# Fitting an antibody Fv to a W2 domain

The site poses a mixed chemical problem: nonpolar and aromatic side chains on neighbouring helices lie among acids and bases, beside a strongly acidic tail. A binder has to cover the greasy parts while accommodating charges of both signs. The target is a W2 domain-containing protein from Mortierellaceae, and the binder is a 226-residue antibody Fv.

Target sequence: MAREIKTRSKLLKRFVTTEKHQRALLGGFERAIVESKTLMQKAPLILKAFYDNDIVDEEVILKWGEKPTKKYVSRESAKDVRTRVEPFLRWLAEAEEDSDEDSDEE

Starting binder: VH: EVQLQESGPSLVKPSQTLSLTCSVTGDSITDADWNWIRKFPGNKLEYMGYIDAKGRTYYNPSLESRISITRDTSKNQYYLQLNSVTTEDTATYFCARIVEVFNIGYWGQGTTLTVSS VL: QAVVTQESALTTSPGETVTLTCRSSTGAVTKNDGANWVQEKPDHLFTGLIGGTTNRTPGVPARFSGSLIGDKAALTITGAQTEDEAIYFCALRFKRNWVFGGGTKLTVL

Co-folded model of the target and the binder:
Amino acid sequence: MAREIKTRSKLLKRFVTTEKHQRALLGGFERAIVESKTLMQKAPLILKAFYDNDIVDEEVILKWGEKPTKKYVSRESAKDVRTRVEPFLRWLAEAEEDSDEDSDEE
Amino acid sequence: EVQLQESGPSLVKPSQTLSLTCSVTGDSITDADWNWIRKFPGNKLEYMGYIDAKGRTYYNPSLESRISITRDTSKNQYYLQLNSVTTEDTATYFCARIVEVFNIGYWGQGTTLTVSS
Amino acid sequence: QAVVTQESALTTSPGETVTLTCRSSTGAVTKNDGANWVQEKPDHLFTGLIGGTTNRTPGVPARFSGSLIGDKAALTITGAQTEDEAIYFCALRFKRNWVFGGGTKLTVL
């Protein structure tokens, strides 16, 4: 799942361009992982792939994590998903060092 | 199969800069988060920092003024630079890959570096 | 600075179940601490066994499992084997940093 997201990231970014589109993608993600124990186990990895490949903005992921709703799945399922990915959400919210250098020398 | 191999000098003089290379095969360094960890004499491990899949870095605050982690995606390598070394920087240095989200799962064989006059 | 504490040594026998623990000086260990268990065998052979408290690294034998027990992270080896004789380090996440424990020397007799 995560490798497949990376492979298709250019295509996804053509269709997922606005904050509204990103929220819809996260809604589809909720539906998919609630229906599959395998995907539920991989939920943090999938969400990290959305972040790593710039498919969903950090701010959108964090807002999504704060507010479980019943728009896409039951409210209980929405809470379960956020509980499963809570360690990643907390990692994402914590401060970073300012030393962001991408050094592709040579 | 993912493999990591550290390389660099085995001896550096105090006040100089330590420079190490991690060569990665079986994976692209743009697919994961990549770490440096060192083991001191006496079985003490210290996390040094990472470079993530997007090329952003994090450094352990204890090393922040001296450390730099960089990469060359065309060579599939990432690098550790530690400035102004002292004998206290004598350690075995490891590169490591994050597996899943939080697993420091794949480790290199380590390279021992001595800081001595 | 946070201190991560492990048993210094444990002894078990082949076929037995043994549990190693990992404590934080800052409070109860939770899943947000991302507990890692790393095995060191002679000549600096490091293998990451568990991360994210319970997630086994691909290729690691099923006899290794991670959990939370009370206020601690735990590594359980169910049916220990002689090749499991090693030093086991835990690491807990503090923001984006990791802090390692002092390691547990496991002897299998």

All structures and outcomes here are model predictions, not experimental results. H: and L: mark the binder's heavy and light chains, and residues without a prefix belong to the target. Numbering runs sequentially along each chain rather than following an antibody scheme. Each round mutates the best design so far, called the reference.

## Round 1: H:Asp31Tyr/H:Gly55Leu/H:Tyr58Phe

With these mutations, the binder is predicted to bind far more loosely. In CDR-H1, H:Asp31 forms a salt bridge with Lys6, whereas tyrosine only packs against Lys6 and Asn53. Neither new CDR-H2 residue makes steady contact. The pose shifts, and H:Lys54 and H:Arg56 lose their packing on Asp52 and Tyr51. No single mutation can be blamed, and the start remains the reference.

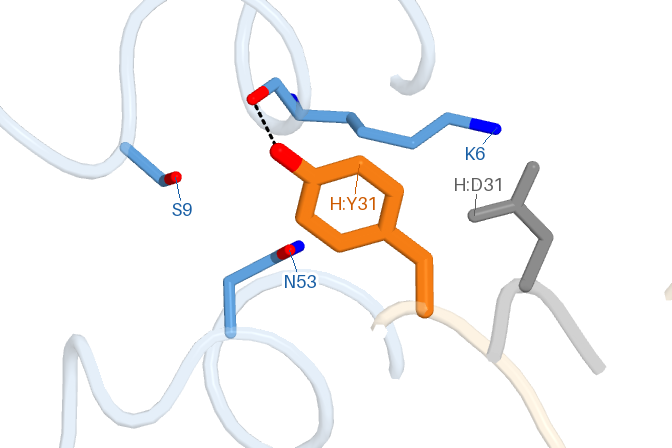
H:Asp31Tyr near Lys6, Ser9 and Asn53, with the old side chain gray, the new one orange and target residues blue. The close-ups each come from a single predicted structure, whose polar contacts are dashed; the text follows the consensus of the predictions, so the two can differ.

## Round 2: H:Lys54Asn/H:Arg56Asn/L:Lys95Phe

Once these are present, the predicted hold loosens greatly. In the reference, H:Lys54 pairs with Asp54, H:Arg56 hydrogen-bonds to Tyr51, and L:Lys95 in CDR-L3 rests against Glu94. The variant has no reliable pose to inspect. Removing three positive charges opposite an acidic surface is a plausible cause.

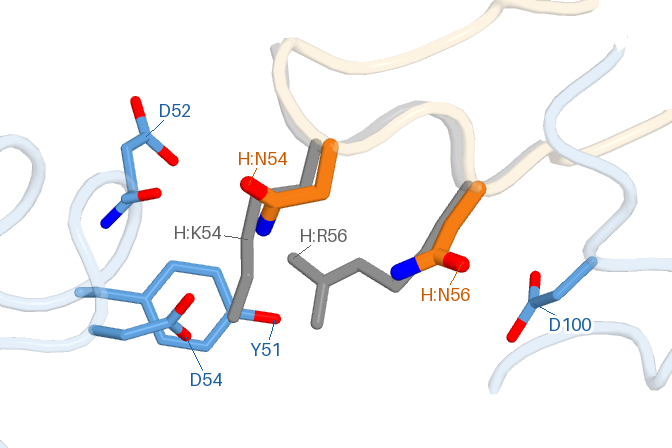
H:Lys54Asn/H:Arg56Asn near Tyr51, Asp52 and Asp54, with the variant laid onto the earlier pose.

## Round 3: H:Lys54Gln/L:Lys31Met/L:Arg93Ile

This variant is modelled as a much weaker binder. It gives up the salt bridges from H:Lys54 to Asp54 and from L:Arg93 to Glu94, along with a CDR-L1 lysine that grazes Pro87. Again three bases become neutral and the placement is uncertain, suggesting that positive charge helps orient the Fv.

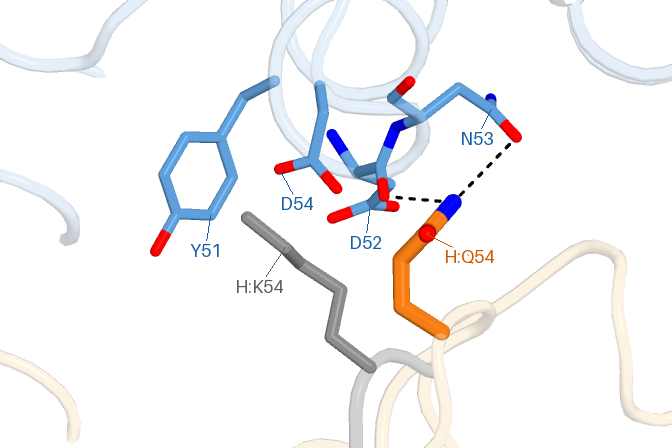
H:Lys54Gln near Tyr51, Asp52, Asn53 and Asp54.

## Round 4: L:Asn55Asp

Carrying L:Asn55Asp, the binder is improved in predicted binding. The CDR-L2 asparagine only brushes Arg84, while aspartate, of almost the same shape, forms a salt bridge with it. L:Lys31 and L:Asn32 also engage Glu86, although H:Thr30 loses a hydrogen bond to Lys6. The added ion pair probably steadies the light chain against this helix. The variant becomes the reference.

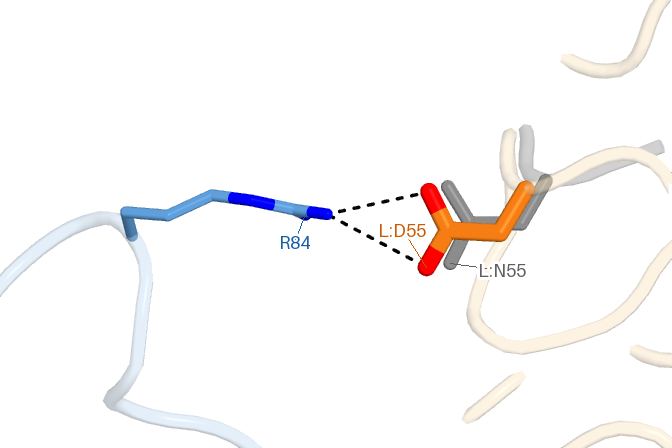
L:Asn55Asp beside Arg84.

## Round 5: H:Asp31Gln/H:Lys54Phe/H:Arg56His

Following these mutations, computed binding is essentially unaltered. The pose, however, is different. H:Phe54 lies on Leu45, Ile46 and Ala49 instead of pairing with Asp54, H:His56 meets Asn53 instead of Tyr51, and H:Gln31 grazes Lys42 and Leu45. Nonpolar packing may offset the lost polar contacts in this arrangement. The reference stays.

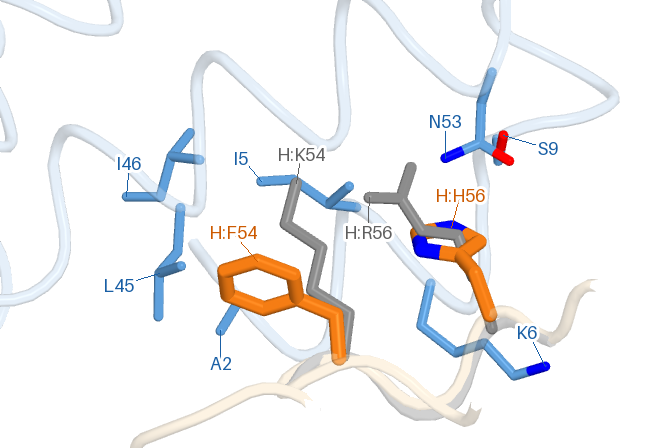
H:Lys54Phe/H:Arg56His near Leu45, Ile46 and Asn53, with the old binder laid onto the new pose.

## Round 6: H:Asp52Arg/H:Ala53Val/L:Gly34Ala/L:Lys95Gly

This combination is predicted to bind more tightly. H:Asp52 in CDR-H2 has no steady partner, but the longer arginine hydrogen-bonds to Tyr51 and packs against Trp91, while H:Arg56 loses its own bond to Tyr51. H:Val53 keeps the alanine's contact with Asp52, L:Ala34 stays off the target, and L:Gly95 largely releases Glu94. Arginine's reach is an attractive explanation, though this round does not isolate it. All four carry forward.

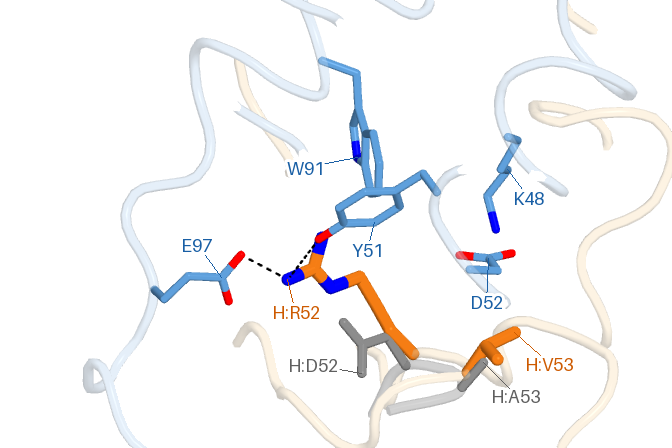
H:Asp52Arg/H:Ala53Val near Lys48, Tyr51, Asp52 and Trp91.

## Round 7: H:Glu100Gly/H:Val101Thr/L:Asp33Asn

With these in place, the modelled hold loosens sharply. In CDR-H3, glycine removes the salt bridge from H:Glu100 to Lys42. H:Val101 packs on Pro44, Leu45 and Lys48, whereas threonine packs only on Pro44 and hydrogen-bonds to the Leu45 backbone. Neither residue at L:33 makes steady contact. The lost ion pair and thinner nonpolar cover are the likely costs, and the reference stands.

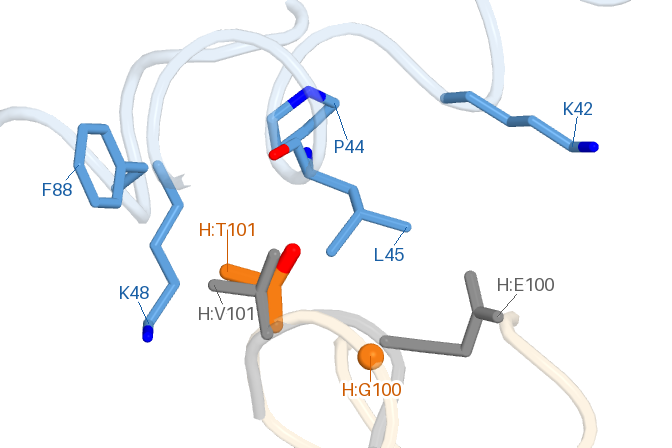
H:Glu100Gly/H:Val101Thr near Lys42, Pro44, Leu45 and Lys48.

## Round 8: H:Arg52Asp/H:Val101Ile/H:Ile104Met/L:Asp55Asn

The variant is predicted to be the weaker binder. Two reversions remove the contacts of H:Arg52 with Tyr51 and Trp91 and the bridge from L:Asp55 to Arg84. H:Ile101 trades Leu45 for Phe88, and H:104 stays out of contact. The reversions could account for the decline, so little can be concluded about isoleucine.

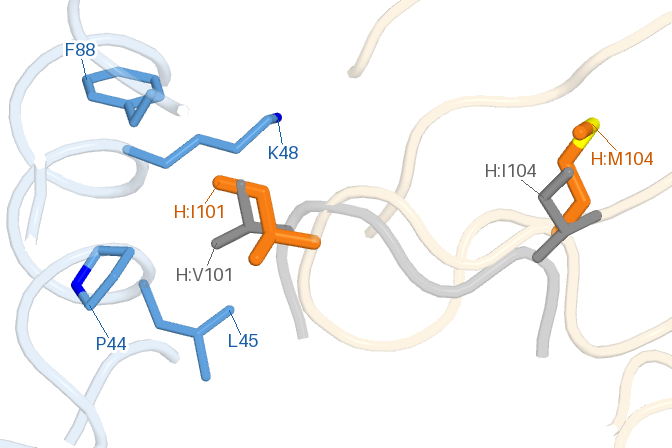
H:Val101Ile/H:Ile104Met, with Pro44, Leu45, Lys48 and Phe88 drawn.

## Round 9: H:Tyr58Gly/H:Phe102Leu/L:Asp33Asn

Carrying these three, the binder gains in computed affinity. H:Leu102 in CDR-H3 keeps the phenylalanine's packing on Pro87 and Trp91 but loses Phe88. H:58 has no steady contact before or after, and L:Asn33 just grazes Glu97. The pose shifts: H:Asp33 now packs on Trp91, H:Tyr50 hydrogen-bonds to Glu94, and H:Arg52 reaches the Trp91 backbone, while L:Arg93 loses its bridge to Glu94. Smaller side chains may permit this reseating, but the credit belongs to the set. This is the new reference.

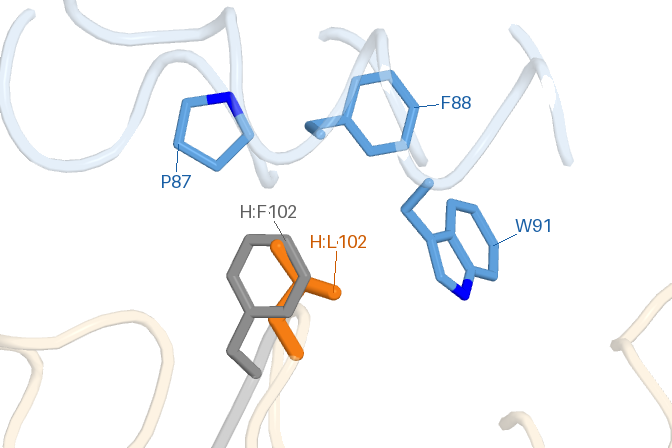
H:Phe102Leu against Pro87, Phe88 and Trp91.

## Round 10: L:Asn32Asp

After L:Asn32Asp, predicted binding is reduced. The CDR-L1 asparagine hydrogen-bonds to Glu86 and packs against Glu86, Arg90 and Glu97. Aspartate gains a salt bridge with Arg90 but puts a negative charge beside Glu86, and H:Arg52 loses its hold on Leu92. Repulsion and the lost hydrogen-bond donor apparently outweigh the new ion pair. The same substitution helps in round 4, so the neighbouring charges seem decisive.

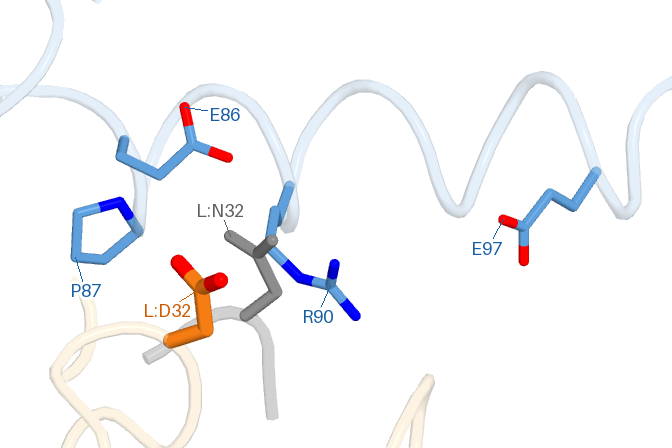
L:Asn32Asp among Glu86, Pro87, Arg90 and Glu97.

## Round 11: H:Arg52Asp

With this mutation alone, the Fv is expected to bind more loosely. In the reference, H:Arg52 packs on Trp91 and Leu92, hydrogen-bonds to both backbones and pairs with Glu94. Aspartate hardly reaches Tyr51 and Trp91, and the bond from H:Tyr50 to Glu94 also disappears. The arginine therefore contributes, probably because its guanidinium suits the carbonyls at the helix end and the adjacent acid.

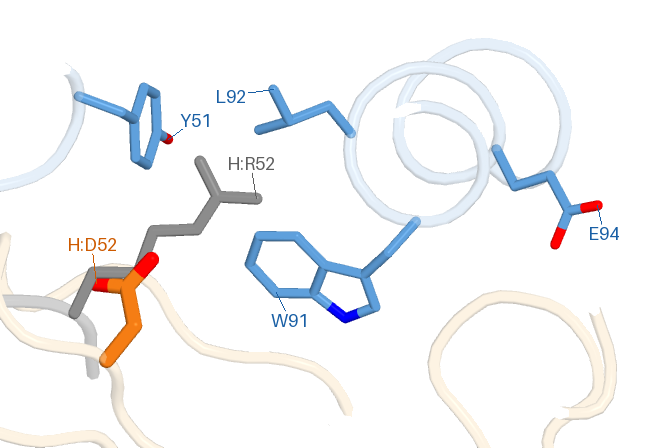
H:Arg52Asp near Tyr51, Trp91, Leu92 and Glu94.

## Round 12: H:Arg52Asn/H:Lys54Arg/L:Asn32Asp

When these are combined, the predicted hold loosens greatly. H:Asn52 offers a hydrogen bond to Tyr51 in place of the arginine's network. H:Arg54 preserves the Asp54 bridge but not the lysine's bond to the Tyr51 backbone. L:Asp32 again sits near Glu86, and the pose shifts. The costs at H:52 and L:32 may add up, leaving the effect of H:Lys54Arg unresolved.

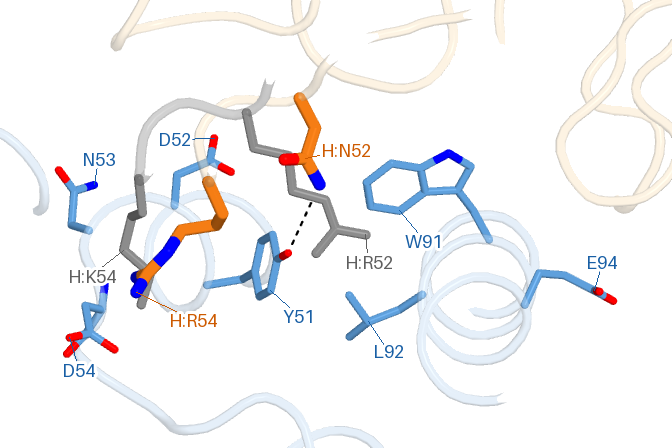
H:Arg52Asn/H:Lys54Arg near Tyr51, Asp54, Trp91 and Glu94.

## Round 13: H:Arg52Tyr

The tyrosine variant is modelled as weaker. In a shifted pose, its ring packs against Lys48, Tyr51, Asp52 and Trp91, and it hydrogen-bonds to Asp52. The arginine's backbone bonds and Glu94 bridge are gone, suggesting that bulk cannot replace a charged donor here.

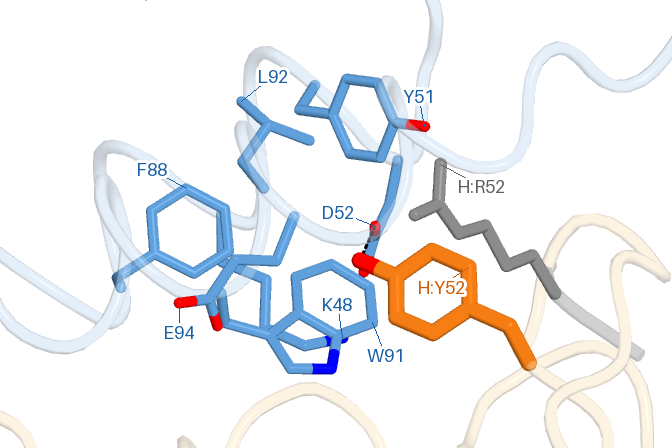
H:Arg52Tyr among Lys48, Tyr51, Asp52, Trp91 and Glu94.

## Round 14: H:Asp31Asn

Carrying H:Asp31Asn, the binder is about unchanged in predicted binding. The salt bridge with Lys6 becomes a hydrogen bond, so a neutral polar partner appears sufficient there. The reference keeps its aspartate.

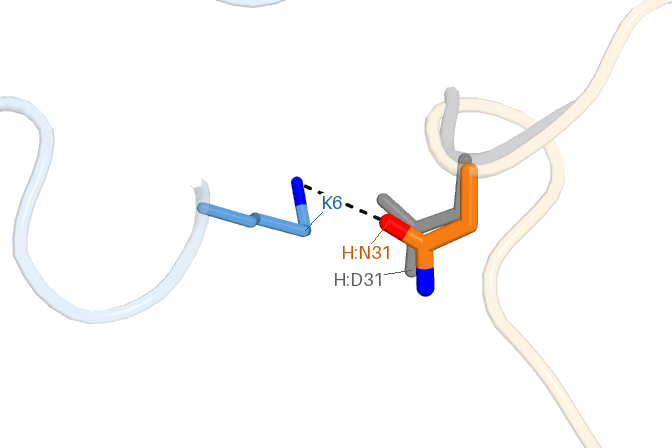
H:Asp31Asn beside Lys6.

## Round 15: H:Tyr50His/H:Val53Tyr/H:Val101Ile/L:Gly95Lys

Following these mutations, computed binding falls steeply. In the reference, H:Tyr50 bonds to Glu94, H:Val53 rests on Asp52, H:Val101 packs on Pro44, Leu45, Lys48 and Phe88, and L:Gly95 skims the tail. Three of these positions grow, so crowding is possible, but no dependable pose emerges to show it.

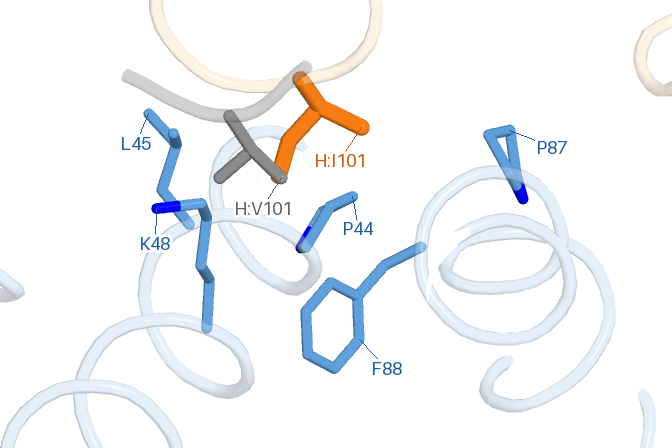
H:Val101Ile near Pro44, Leu45, Lys48, Pro87 and Phe88.

## Round 16: H:Asp33Pro/H:Arg56Asp/L:Arg93Tyr

This set is predicted to bind far more loosely. It removes the residues bridging to Lys48 (H:Asp33), to Glu58 and Glu94 (H:Arg56), and to Glu97 (L:Arg93). The variant cannot be placed with confidence. Lost ion pairs and a new acid facing glutamates could both contribute.

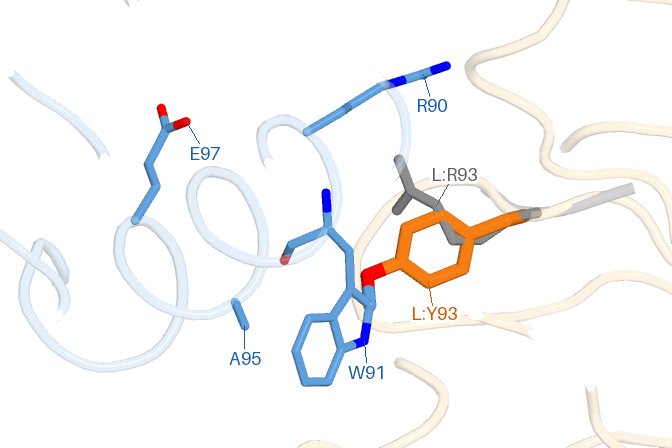
L:Arg93Tyr near Arg90, Trp91, Ala95 and Glu97.

## Round 17: H:Arg52Asn

With asparagine at H:52, the modelled hold loosens. The short amide only skims Tyr51 and Trp91, giving up the backbone bonds and the Glu94 bridge. L:Arg93 picks up Glu94, evidently without compensating. Together with the aspartate and tyrosine results, this points to a need for both length and positive charge.

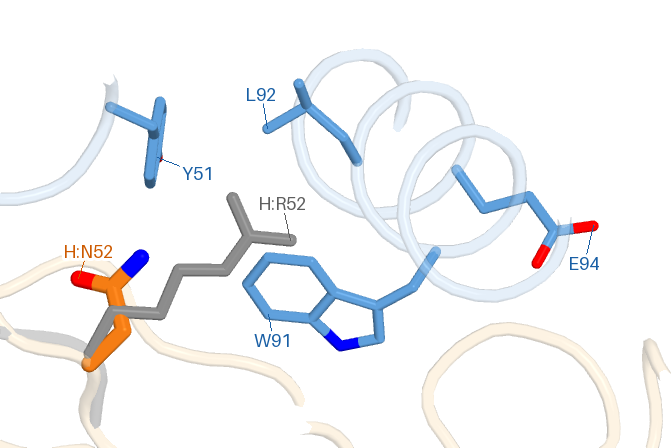
H:Arg52Asn near Tyr51, Trp91, Leu92 and Glu94.

## Round 18: H:Arg56Ile/H:Glu100Asp/L:Asn32Asp

This variant is predicted to be much weaker. H:Ile56 loses the arginine's bridges to Glu58 and Glu94, the shorter H:Asp100 no longer pairs with Lys42, and L:Asp32 crowds the charge of Glu86. The pose shifts. The decline exceeds that of L:Asn32Asp alone, implicating one or both heavy-chain mutations.

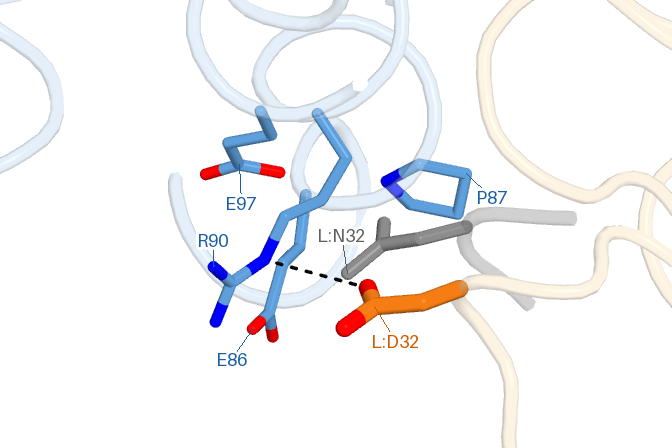
L:Asn32Asp near Glu86, Pro87, Arg90 and Glu97.

## The final design

The round 9 design is the best overall, with a confidently modelled interface and far better predicted binding than the start. It carries H:Asp52Arg/H:Ala53Val/H:Tyr58Gly/H:Phe102Leu and L:Asp33Asn/L:Gly34Ala/L:Asn55Asp/L:Lys95Gly.

Final binder: VH: EVQLQESGPSLVKPSQTLSLTCSVTGDSITDADWNWIRKFPGNKLEYMGYIRVKGRTGYNPSLESRISITRDTSKNQYYLQLNSVTTEDTATYFCARIVEVLNIGYWGQGTTLTVSS VL: QAVVTQESALTTSPGETVTLTCRSSTGAVTKNNAANWVQEKPDHLFTGLIGGTTDRTPGVPARFSGSLIGDKAALTITGAQTEDEAIYFCALRFGRNWVFGGGTKLTVL

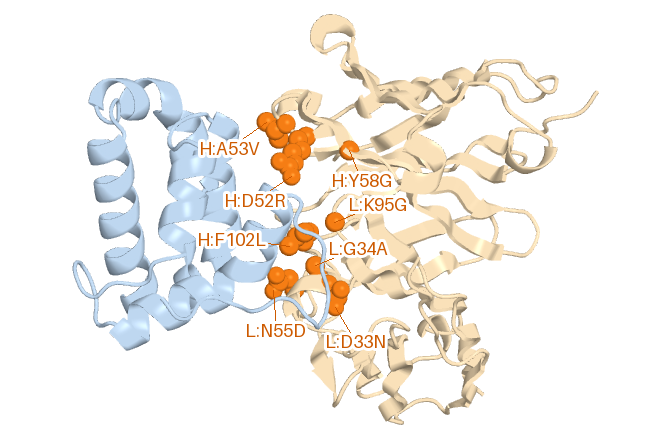
The whole final complex, with the target pale blue, the binder pale orange and side chains that differ from the start as orange spheres.

## What this target wants

The predictions favor a compact nonpolar centre surrounded by matched charges. H:Val101 and H:Leu102 cover Pro44, Leu45, Pro87, Phe88 and Trp91, although neither is tested alone. Single mutations give the clearest evidence: arginine at H:52 for Trp91, Leu92 and Glu94, aspartate at L:55 for Arg84, and neutral asparagine at L:32 between Glu86 and Arg90. H:31 accepts either aspartate or asparagine opposite Lys6.

Grouped mutations lend weaker support to keeping bases at H:54, H:56, L:31 and L:93 against the target's acids, an acid at H:33 for Lys48, and a glutamate at H:100 long enough to reach Lys42. The models argue against short or aromatic replacements at H:52, against stripping several ion pairs without compensating contacts, and against adding an acid whose salt bridge also places it beside another acid.